# Fitting a minibinder around a loop tryptophan

A tryptophan, with its broad ring and a nitrogen that can donate a hydrogen bond, stood out from a loop at this site. The target was a NusG-like N-terminal domain-containing protein from Paludibaculum, possibly just one domain of it, and the binder was a 63-residue miniprotein. All the structures and shifts in binding described here came from computation, with nothing measured.

Target sequence: MQQYPWHAIRTKPHQEQIVAEGLRAKGYEDFFPSYRSRRKWTDRIKFVDLPLFDGYVFVRFDPLKWVPIKSTPGVLQIVWGHISEAEIEGVRRLAAGNLTASPCPYLREGMTVRVRSGPLKGVSGVLDKVKNRYVLVLSVHLLQRSVQVEVDAESVEALT

Starting binder: QPPRLTRFTARDKDGNVAEVSGRVTAKKARKYRDLIRDMESQGLSARQIADILVRTFGLRLNQ

Folding the sequences together gives this model.
């Protein structure tokens, strides 16, 4: 089984989906996570899908064979550096759930927890408190970008 | 076209230098040099480049 590391791809503005589709058409395993944002539209509520990591697509590839990635329409840059399997899997789980997830300010450190129940069971991240609600924060440290989802305090356990 | 012990040098804009080595074919050696050139053009530090080459590609860090 071939298992190349994850890389981040910086795309032209608003071209994340086109890049992800182009990479998939070339046979790459891509990952472009989004979230549903609620917008008030005149007298009704509208939902739009927005990137969790604006301007980025993730892709597994052999880094020695980077040229086909770079030549994909809409790609600006390969962001070289380490992205862990756990970082991508955590974001995948968060994005795949029917959860209210969103981008948040980058959070490097804090109380590390693991989700012990629910759709994110087994995912680790940093527990933070926003107003009177608890959130699980997941980060892709290479990009200095974070995402959050509301959690119940009872559904997480401290790691340490 | 047998693999040979090959050294690769990476330089950053601050003048720091890192050297790694590994047994590679001439074809792979060209690919590593192209990769290093791209990482240098992106402004990665010599330490960052060396870390990627060691962690991802199994090359050895030289002093």
């Amino acid at each position: 089984m071939q298992q190349y590391p994850w890389h981040a791809i910086r795309t032209k503005p608003h071209q994340e989906q086109i890049v992800a589709e182009g990479l998939r058409a070339k046979g790459y395993e891509d990952f472009f996570p989004s979230y549903r944002s609620r917008r008030k539209w005149t007298d009704r509520i509208k939902f739009v899908d927005l990137p969790l990591f604006d301007g980025y697509v993730f892709v597994r590839f052999d880094p020695l064979k980077w040229v086909p990635i770079k030549s994909t329409p809409g790609v600006l840059q390969i962001v070289w550096g380490h992205i862990s399997e756990a970082e991508i899997e955590g974001v995948r789980r968060l994005a795949a759930g029917n959860l209210t997830a969103s981008p948040c300010p980058y959070l490097r450190e804090g109380m590390t927890v693991r989700v012990r129940s629910g759709p994110l069971k087994g995912v680790s991240g940093v527990l933070d408190k926003v107003k009177n609600r608890y959130v699980l924060v997941l980060s892709v440290h290479l990009l200095q970008r974070s995402v959050q989802v509301e959690v119940d305090a009872e559904s997480v356990e401290a790691l340490t | 076209q047998p693999p040979r012990l090959t050294r690769f040098t990476a330089r950053d804009k601050d003048g720091n230098v890192a050297e790694v080595s590994g047994r590679v074919t001439a074809k792979k050696a060209r690919k590593y040099r192209d990769l290093i050139r791209d990482m240098e053009s992106q402004g990665l530090s010599a330490r960052q480049i060396a870390d990627i080459l060691v962690r991802t590609f199994g090359l050895r860090l030289n002093q």

The tryptophan was the target's Trp80, and a second loop supplied Pro63 and Leu64, just ahead of Trp66. The binder met this surface with two helices. Each variant was built from and compared with the reference, meaning the best design up to that point.

## The Trp80 loop

Changing the binder's methionine 39 to proline reduced predicted binding. Met39, in helix 1, had rested against the target's Trp80, and the variant could not be placed with confidence. Proline lacks methionine's reach and its backbone cannot donate a helical hydrogen bond, so both the contact and the helix may have suffered.

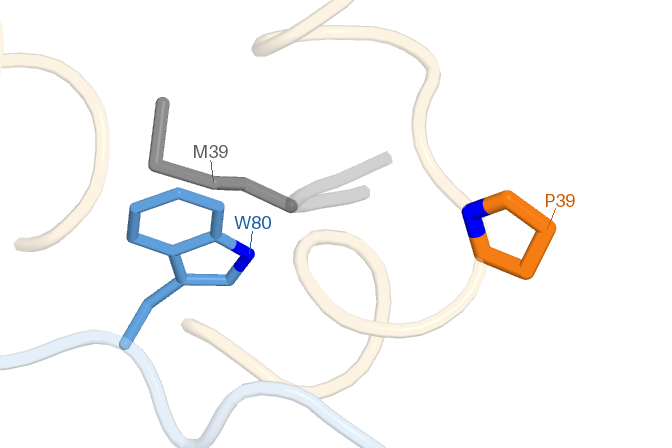
Methionine 39 to proline, overlaid on the earlier pose near Trp80, with the old side chain gray, the new one orange and target residues blue. Only one of the repeated predictions is pictured each time, with dashes for its possible hydrogen bonds; the text follows the consensus of the predictions, so the two can differ.

In helix 2, isoleucine 52 to arginine was predicted to be harmful. Ile52 had lain against the target's Trp80 and Gly81, whereas the arginine variant had no reliable pose. A long, charged side chain probably fitted badly where a compact hydrophobic one had been.

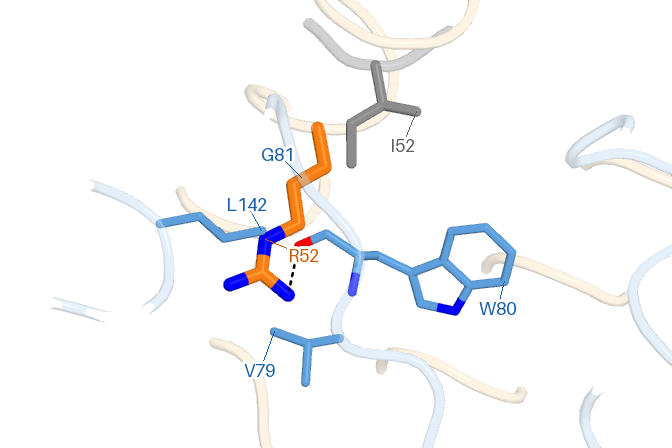
Isoleucine 52 to arginine, with the target's Val79, Trp80, Gly81 and Leu142.

## Pro63, Leu64 and Trp66

Lysine 31 to glutamate together with leucine 35 to phenylalanine gave a poorer predicted binder. From helix 1, Lys31 had touched the target's Leu64 and Leu35 its Trp80. The variant's placement was uncertain, and the effects of reversing a charge and adding a bulky ring could not be separated.

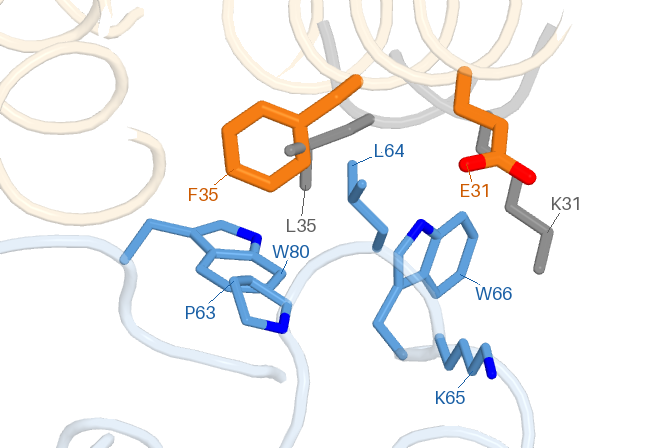
Leucine 35 to phenylalanine and lysine 31 to glutamate, with the target's Pro63, Leu64, Lys65, Trp66 and Trp80.

Predicted affinity increased with phenylalanine 57 to tyrosine, which became part of the reference. Phe57, in helix 2, had covered the target's Pro63 and Leu64, while the tyrosine was modelled against Pro63 alone. Its hydroxyl may have suited a partly exposed position, but these contacts did not explain the gain.

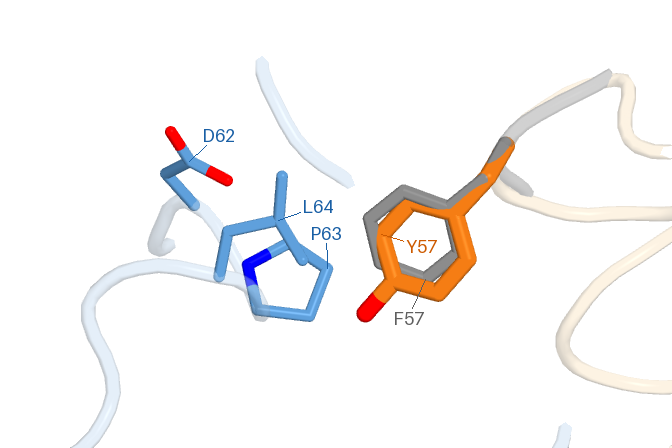
Phenylalanine 57 to tyrosine, beside the target's Asp62, Pro63 and Leu64.

Pairing lysine 28 to arginine with aspartate 38 to histidine greatly improved predicted binding, and both helix 1 changes were carried forward. Arg28 touched the target's Leu64, as the lysine had. Asp38 had contacted Trp66, formed a salt bridge with Lys70 and hydrogen-bonded to Trp80; His38 gave up those polar bonds and lay against both tryptophans.

Elsewhere, the binder's Leu35 reached Leu64 and its Leu44 reached Trp80, although Gln42 left the target's Gln77 and Lys31 drew near the similarly charged Lys65. Better packing around the tryptophans was a plausible cause, but this variant alone could not assign credit to either change.

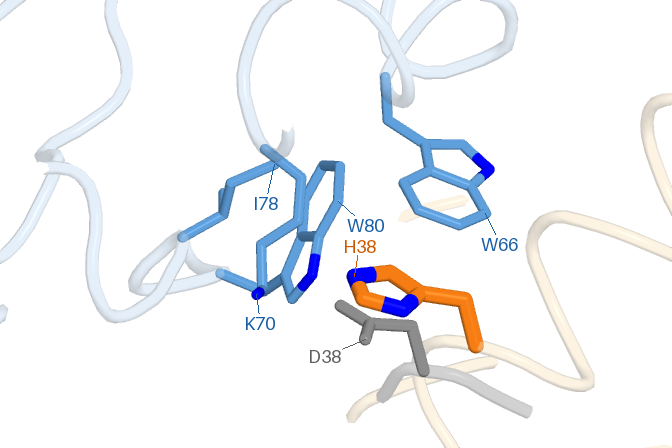
Aspartate 38 to histidine, among the target's Trp66, Lys70, Ile78 and Trp80.

With tyrosine 57 to aspartate, predicted binding was essentially unchanged, and the tyrosine stayed. In the updated reference, Tyr57 lay on the target's Pro63 and Leu64 and hydrogen-bonded to Asp62 and the Leu64 backbone. Aspartate only grazed Leu64. Meanwhile, the binder's Gln42 regained Gln77 and its Lys31 no longer sat close to Lys65. Either these shifts compensated, or the tyrosine's contacts were worth less than they appeared.

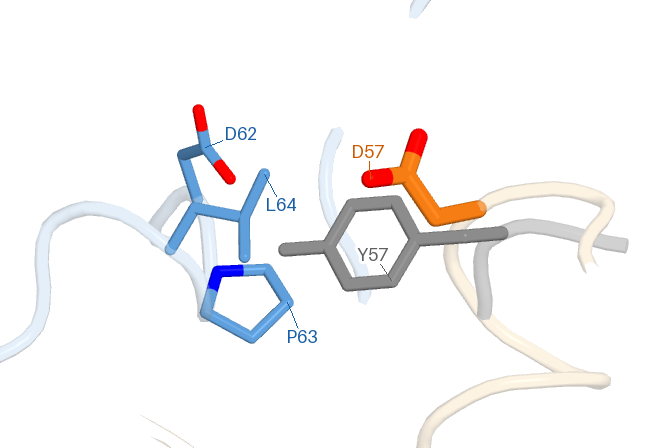
Tyrosine 57 to aspartate, beside the target's Asp62, Pro63 and Leu64.

Lysine 31 to tryptophan was expected to reduce affinity sharply. The new ring added the target's Pro63 to the existing Leu64 contact and removed the positive charge near Lys65, but the whole binder shifted. Its Asp34, Thr56 and Tyr57 found new partners, while Tyr32 lost Leu64 and Leu35 lost both Trp66 and Trp80. The large ring seemed to have won a local contact at the expense of the central packing.

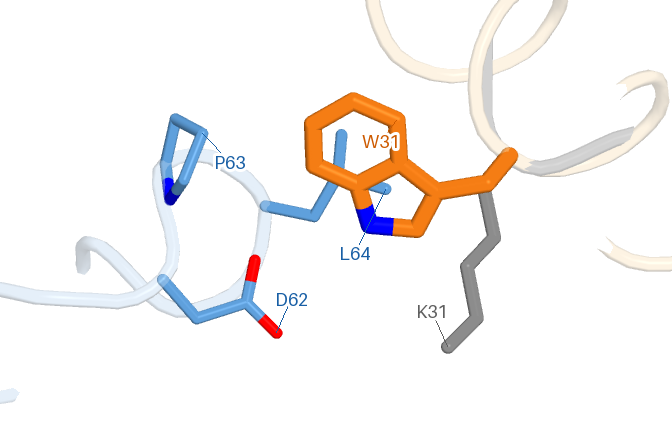
Lysine 31 to tryptophan near the target's Asp62, Pro63 and Leu64, with the old binder overlaid on the new pose.

Reverting histidine 38 to aspartate, with Arg28 still in place, made a much poorer predicted binder. The salt bridge to the target's Lys70 and the hydrogen bond to Trp80 returned, and the binder's Gln42 and Tyr57 gained hydrogen bonds too. However, position 38 no longer packed against Trp80, and Leu35 came away from Pro63 and Leu64.

This isolated the histidine as an important part of the earlier gain. A ring apparently suited the two tryptophans better than a carboxylate, which is costly to strip of water.

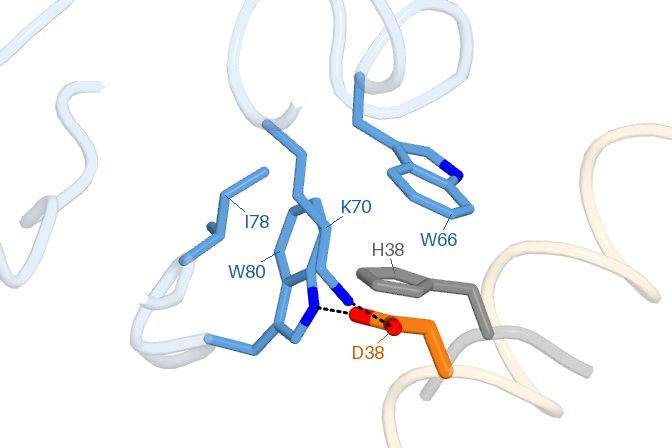
Histidine 38 to aspartate, among the target's Trp66, Lys70, Ile78 and Trp80.

## The edges of the hydrophobic patch

Predicted affinity fell steeply when leucine 35 to valine was combined with threonine 56 to lysine. Leu35 had spanned the target's Pro63, Leu64, Trp66 and Trp80, while Thr56, in helix 2, sat against Pro5 and Pro63. No dependable pose emerged. Valine may have been too short, or lysine too long and charged for the space by the prolines, or both.

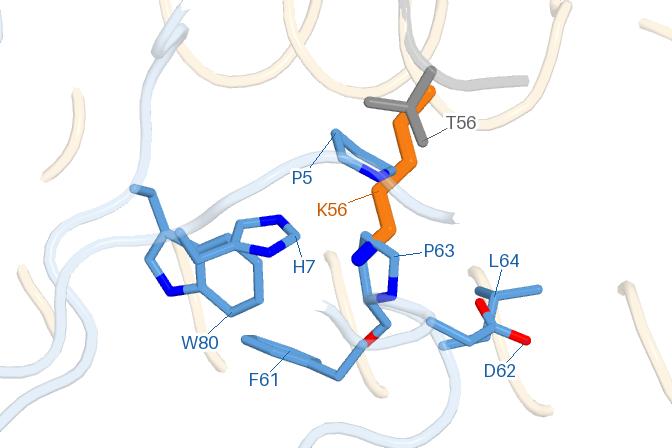
Threonine 56 to lysine, overlaid on the earlier pose, with the target's Pro5, His7, Phe61, Asp62, Pro63, Leu64 and Trp80.

On its own, threonine 56 to leucine reduced predicted binding. Leucine touched the target's Pro5 and Pro63 just as threonine had, so the contacts offered no clear reason. The position may simply have preferred a small side chain.

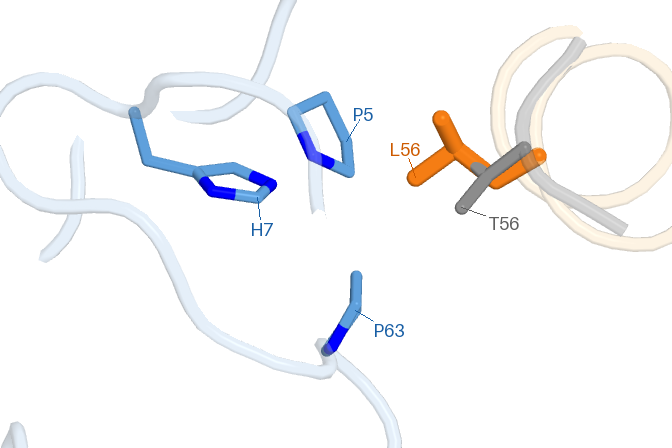
Threonine 56 to leucine, with the target's Pro5, His7 and Pro63.

Tyrosine 32 to phenylalanine was expected to enhance affinity substantially, and it joined the reference. Both rings rested on the target's Leu64 from helix 1, leaving the size of the gain unexplained. One possibility was that removing the hydroxyl spared a polar group an unfavorable, hydrophobic setting.

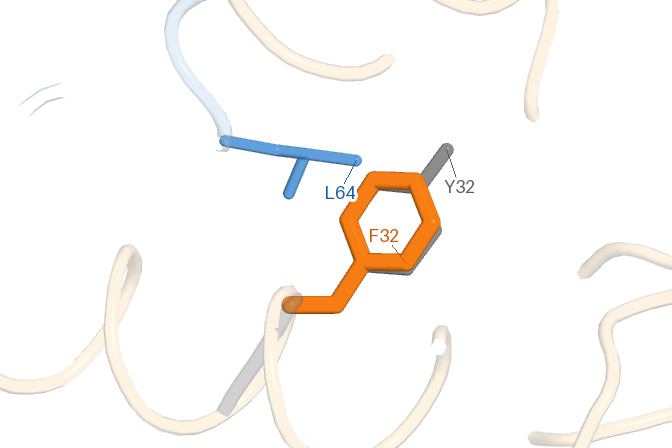
Tyrosine 32 to phenylalanine, next to the target's Leu64.

Arginine 55 to glutamine was predicted to be harmless, though with no clear benefit, so the arginine remained. Arg55, in helix 2, had lain along the target's His82, which the shorter glutamine only brushed. That peripheral contact appeared to contribute little.

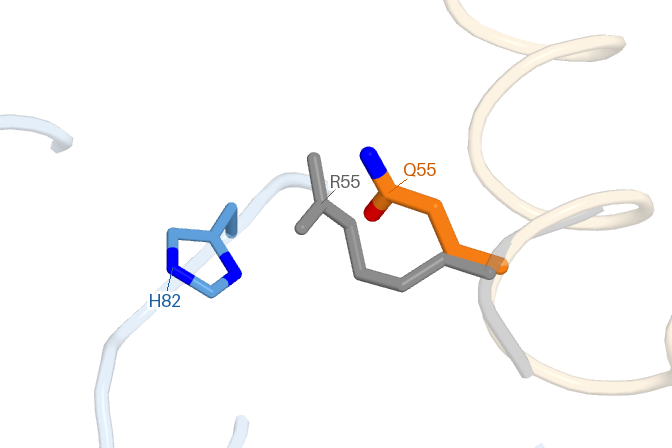
Arginine 55 to glutamine, next to the target's His82.

## Trp80 and its neighbors

Histidine 38 to aspartate, now in the reference containing Phe32, again caused a large drop in predicted binding. Aspartate kept the contact with the target's Trp66 and bonded to Lys70 and Trp80, but the ring packing on Trp80 disappeared, as did a hydrogen bond from the binder's Gln42 to that tryptophan. In both backgrounds, the salt bridge seemed a poor trade for the ring.

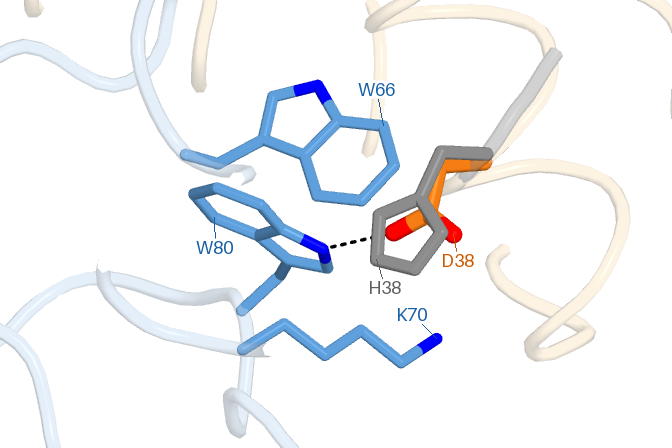
Histidine 38 to aspartate, with the target's Trp66, Lys70 and Trp80.

Glutamine 42 to glutamate plus tyrosine 57 to lysine was predicted to be very harmful. Gln42, in helix 1, had hydrogen-bonded to the target's Trp80 and the backbone of Ile78, whereas glutamate bonded to Gln77 instead. Lys57 abandoned the loop from Asp62 to Leu64 and only skimmed the target's Gln2. The binder's Leu35 also lost Leu64, though Arg55 gained a hydrogen bond to His82. With both sides of the interface disturbed, neither change could be singled out.

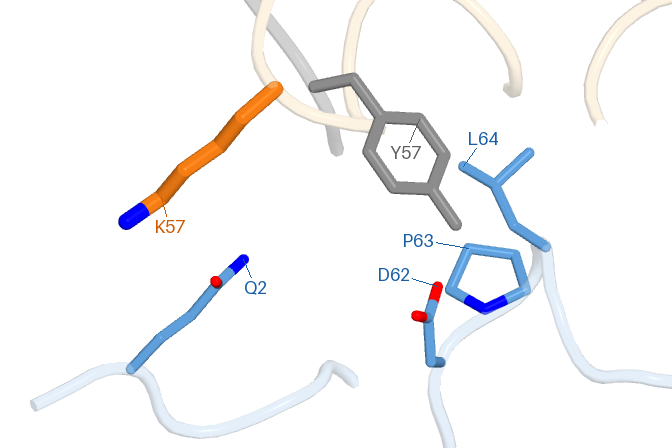
Tyrosine 57 to lysine, with the target's Gln2, Asp62, Pro63 and Leu64.

Predicted affinity decreased markedly for glutamine 42 to isoleucine with tyrosine 57 to tryptophan. Ile42 leaned on the target's Gln77 and Trp57 still covered Pro63 and Leu64, but the hydrogen bonds at both positions were gone. Since aspartate had been tolerated at 57, the loss of Gln42 was a reasonable suspect in both paired variants. Its amide can donate and accept hydrogen bonds, which neither replacement could match, but it was never changed alone.

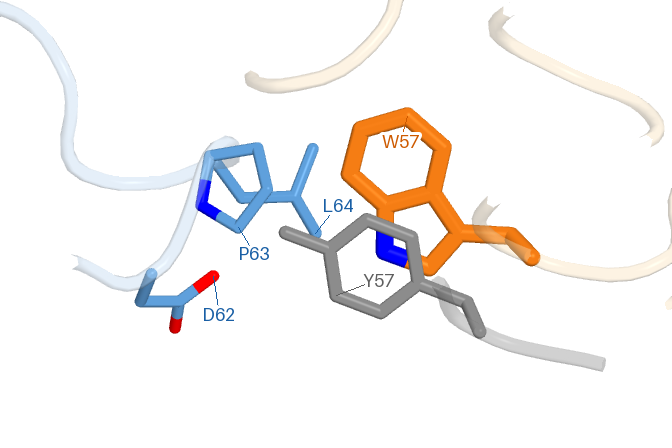
Tyrosine 57 to tryptophan, beside the target's Asp62, Pro63 and Leu64.

Leucine 35 to methionine produced a far poorer predicted binder. Methionine retained the target's Pro63, Leu64 and Trp66 but lost Trp80. Being hydrophobic was apparently not enough here, and leucine's branched shape probably let it touch both sides of the patch at once.

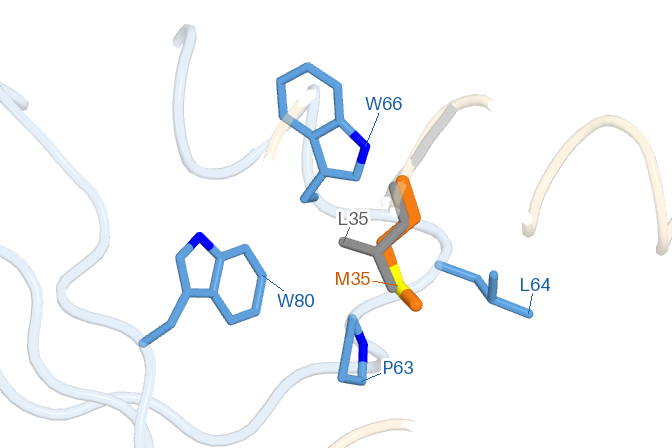
Leucine 35 to methionine, among the target's Pro63, Leu64, Trp66 and Trp80.

## The whole interface

The best design combined lysine 28 to arginine, tyrosine 32 to phenylalanine, aspartate 38 to histidine and phenylalanine 57 to tyrosine. Its predicted binding was far better than that of the starting design, and its interface was modelled with confidence.

Final binder: QPPRLTRFTARDKDGNVAEVSGRVTAKRARKFRDLIRHMESQGLSARQIADILVRTYGLRLNQ

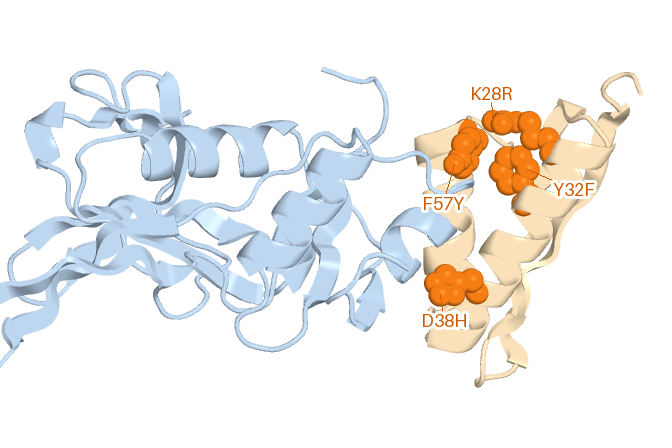
The whole final complex, with the target pale blue, the binder pale orange and side chains that differ from the start shown as orange spheres.

The predictions favored close packing across the target's Trp80, Trp66, Pro63 and Leu64. On the binder, that meant leucine at 35 to span the patch, histidine at 38 against both tryptophans, and phenylalanine at 32 on Leu64. Met39, Leu44 and Ile52 supplied further hydrophobic contact with Trp80, and a small threonine at 56 suited Pro5 and Pro63. Gln42 was probably worth keeping for its hydrogen bonds to Trp80 and the Ile78 backbone.

The binder's edges appeared more forgiving: 55 accepted glutamine, and 57 accepted tyrosine or aspartate. The separate value of Arg28 remained unclear. The predictions argued against proline at 39, arginine at 52, tryptophan at 31, leucine at 56 and methionine at 35, and repeatedly against giving up the ring at 38 for a salt bridge to the target's Lys70.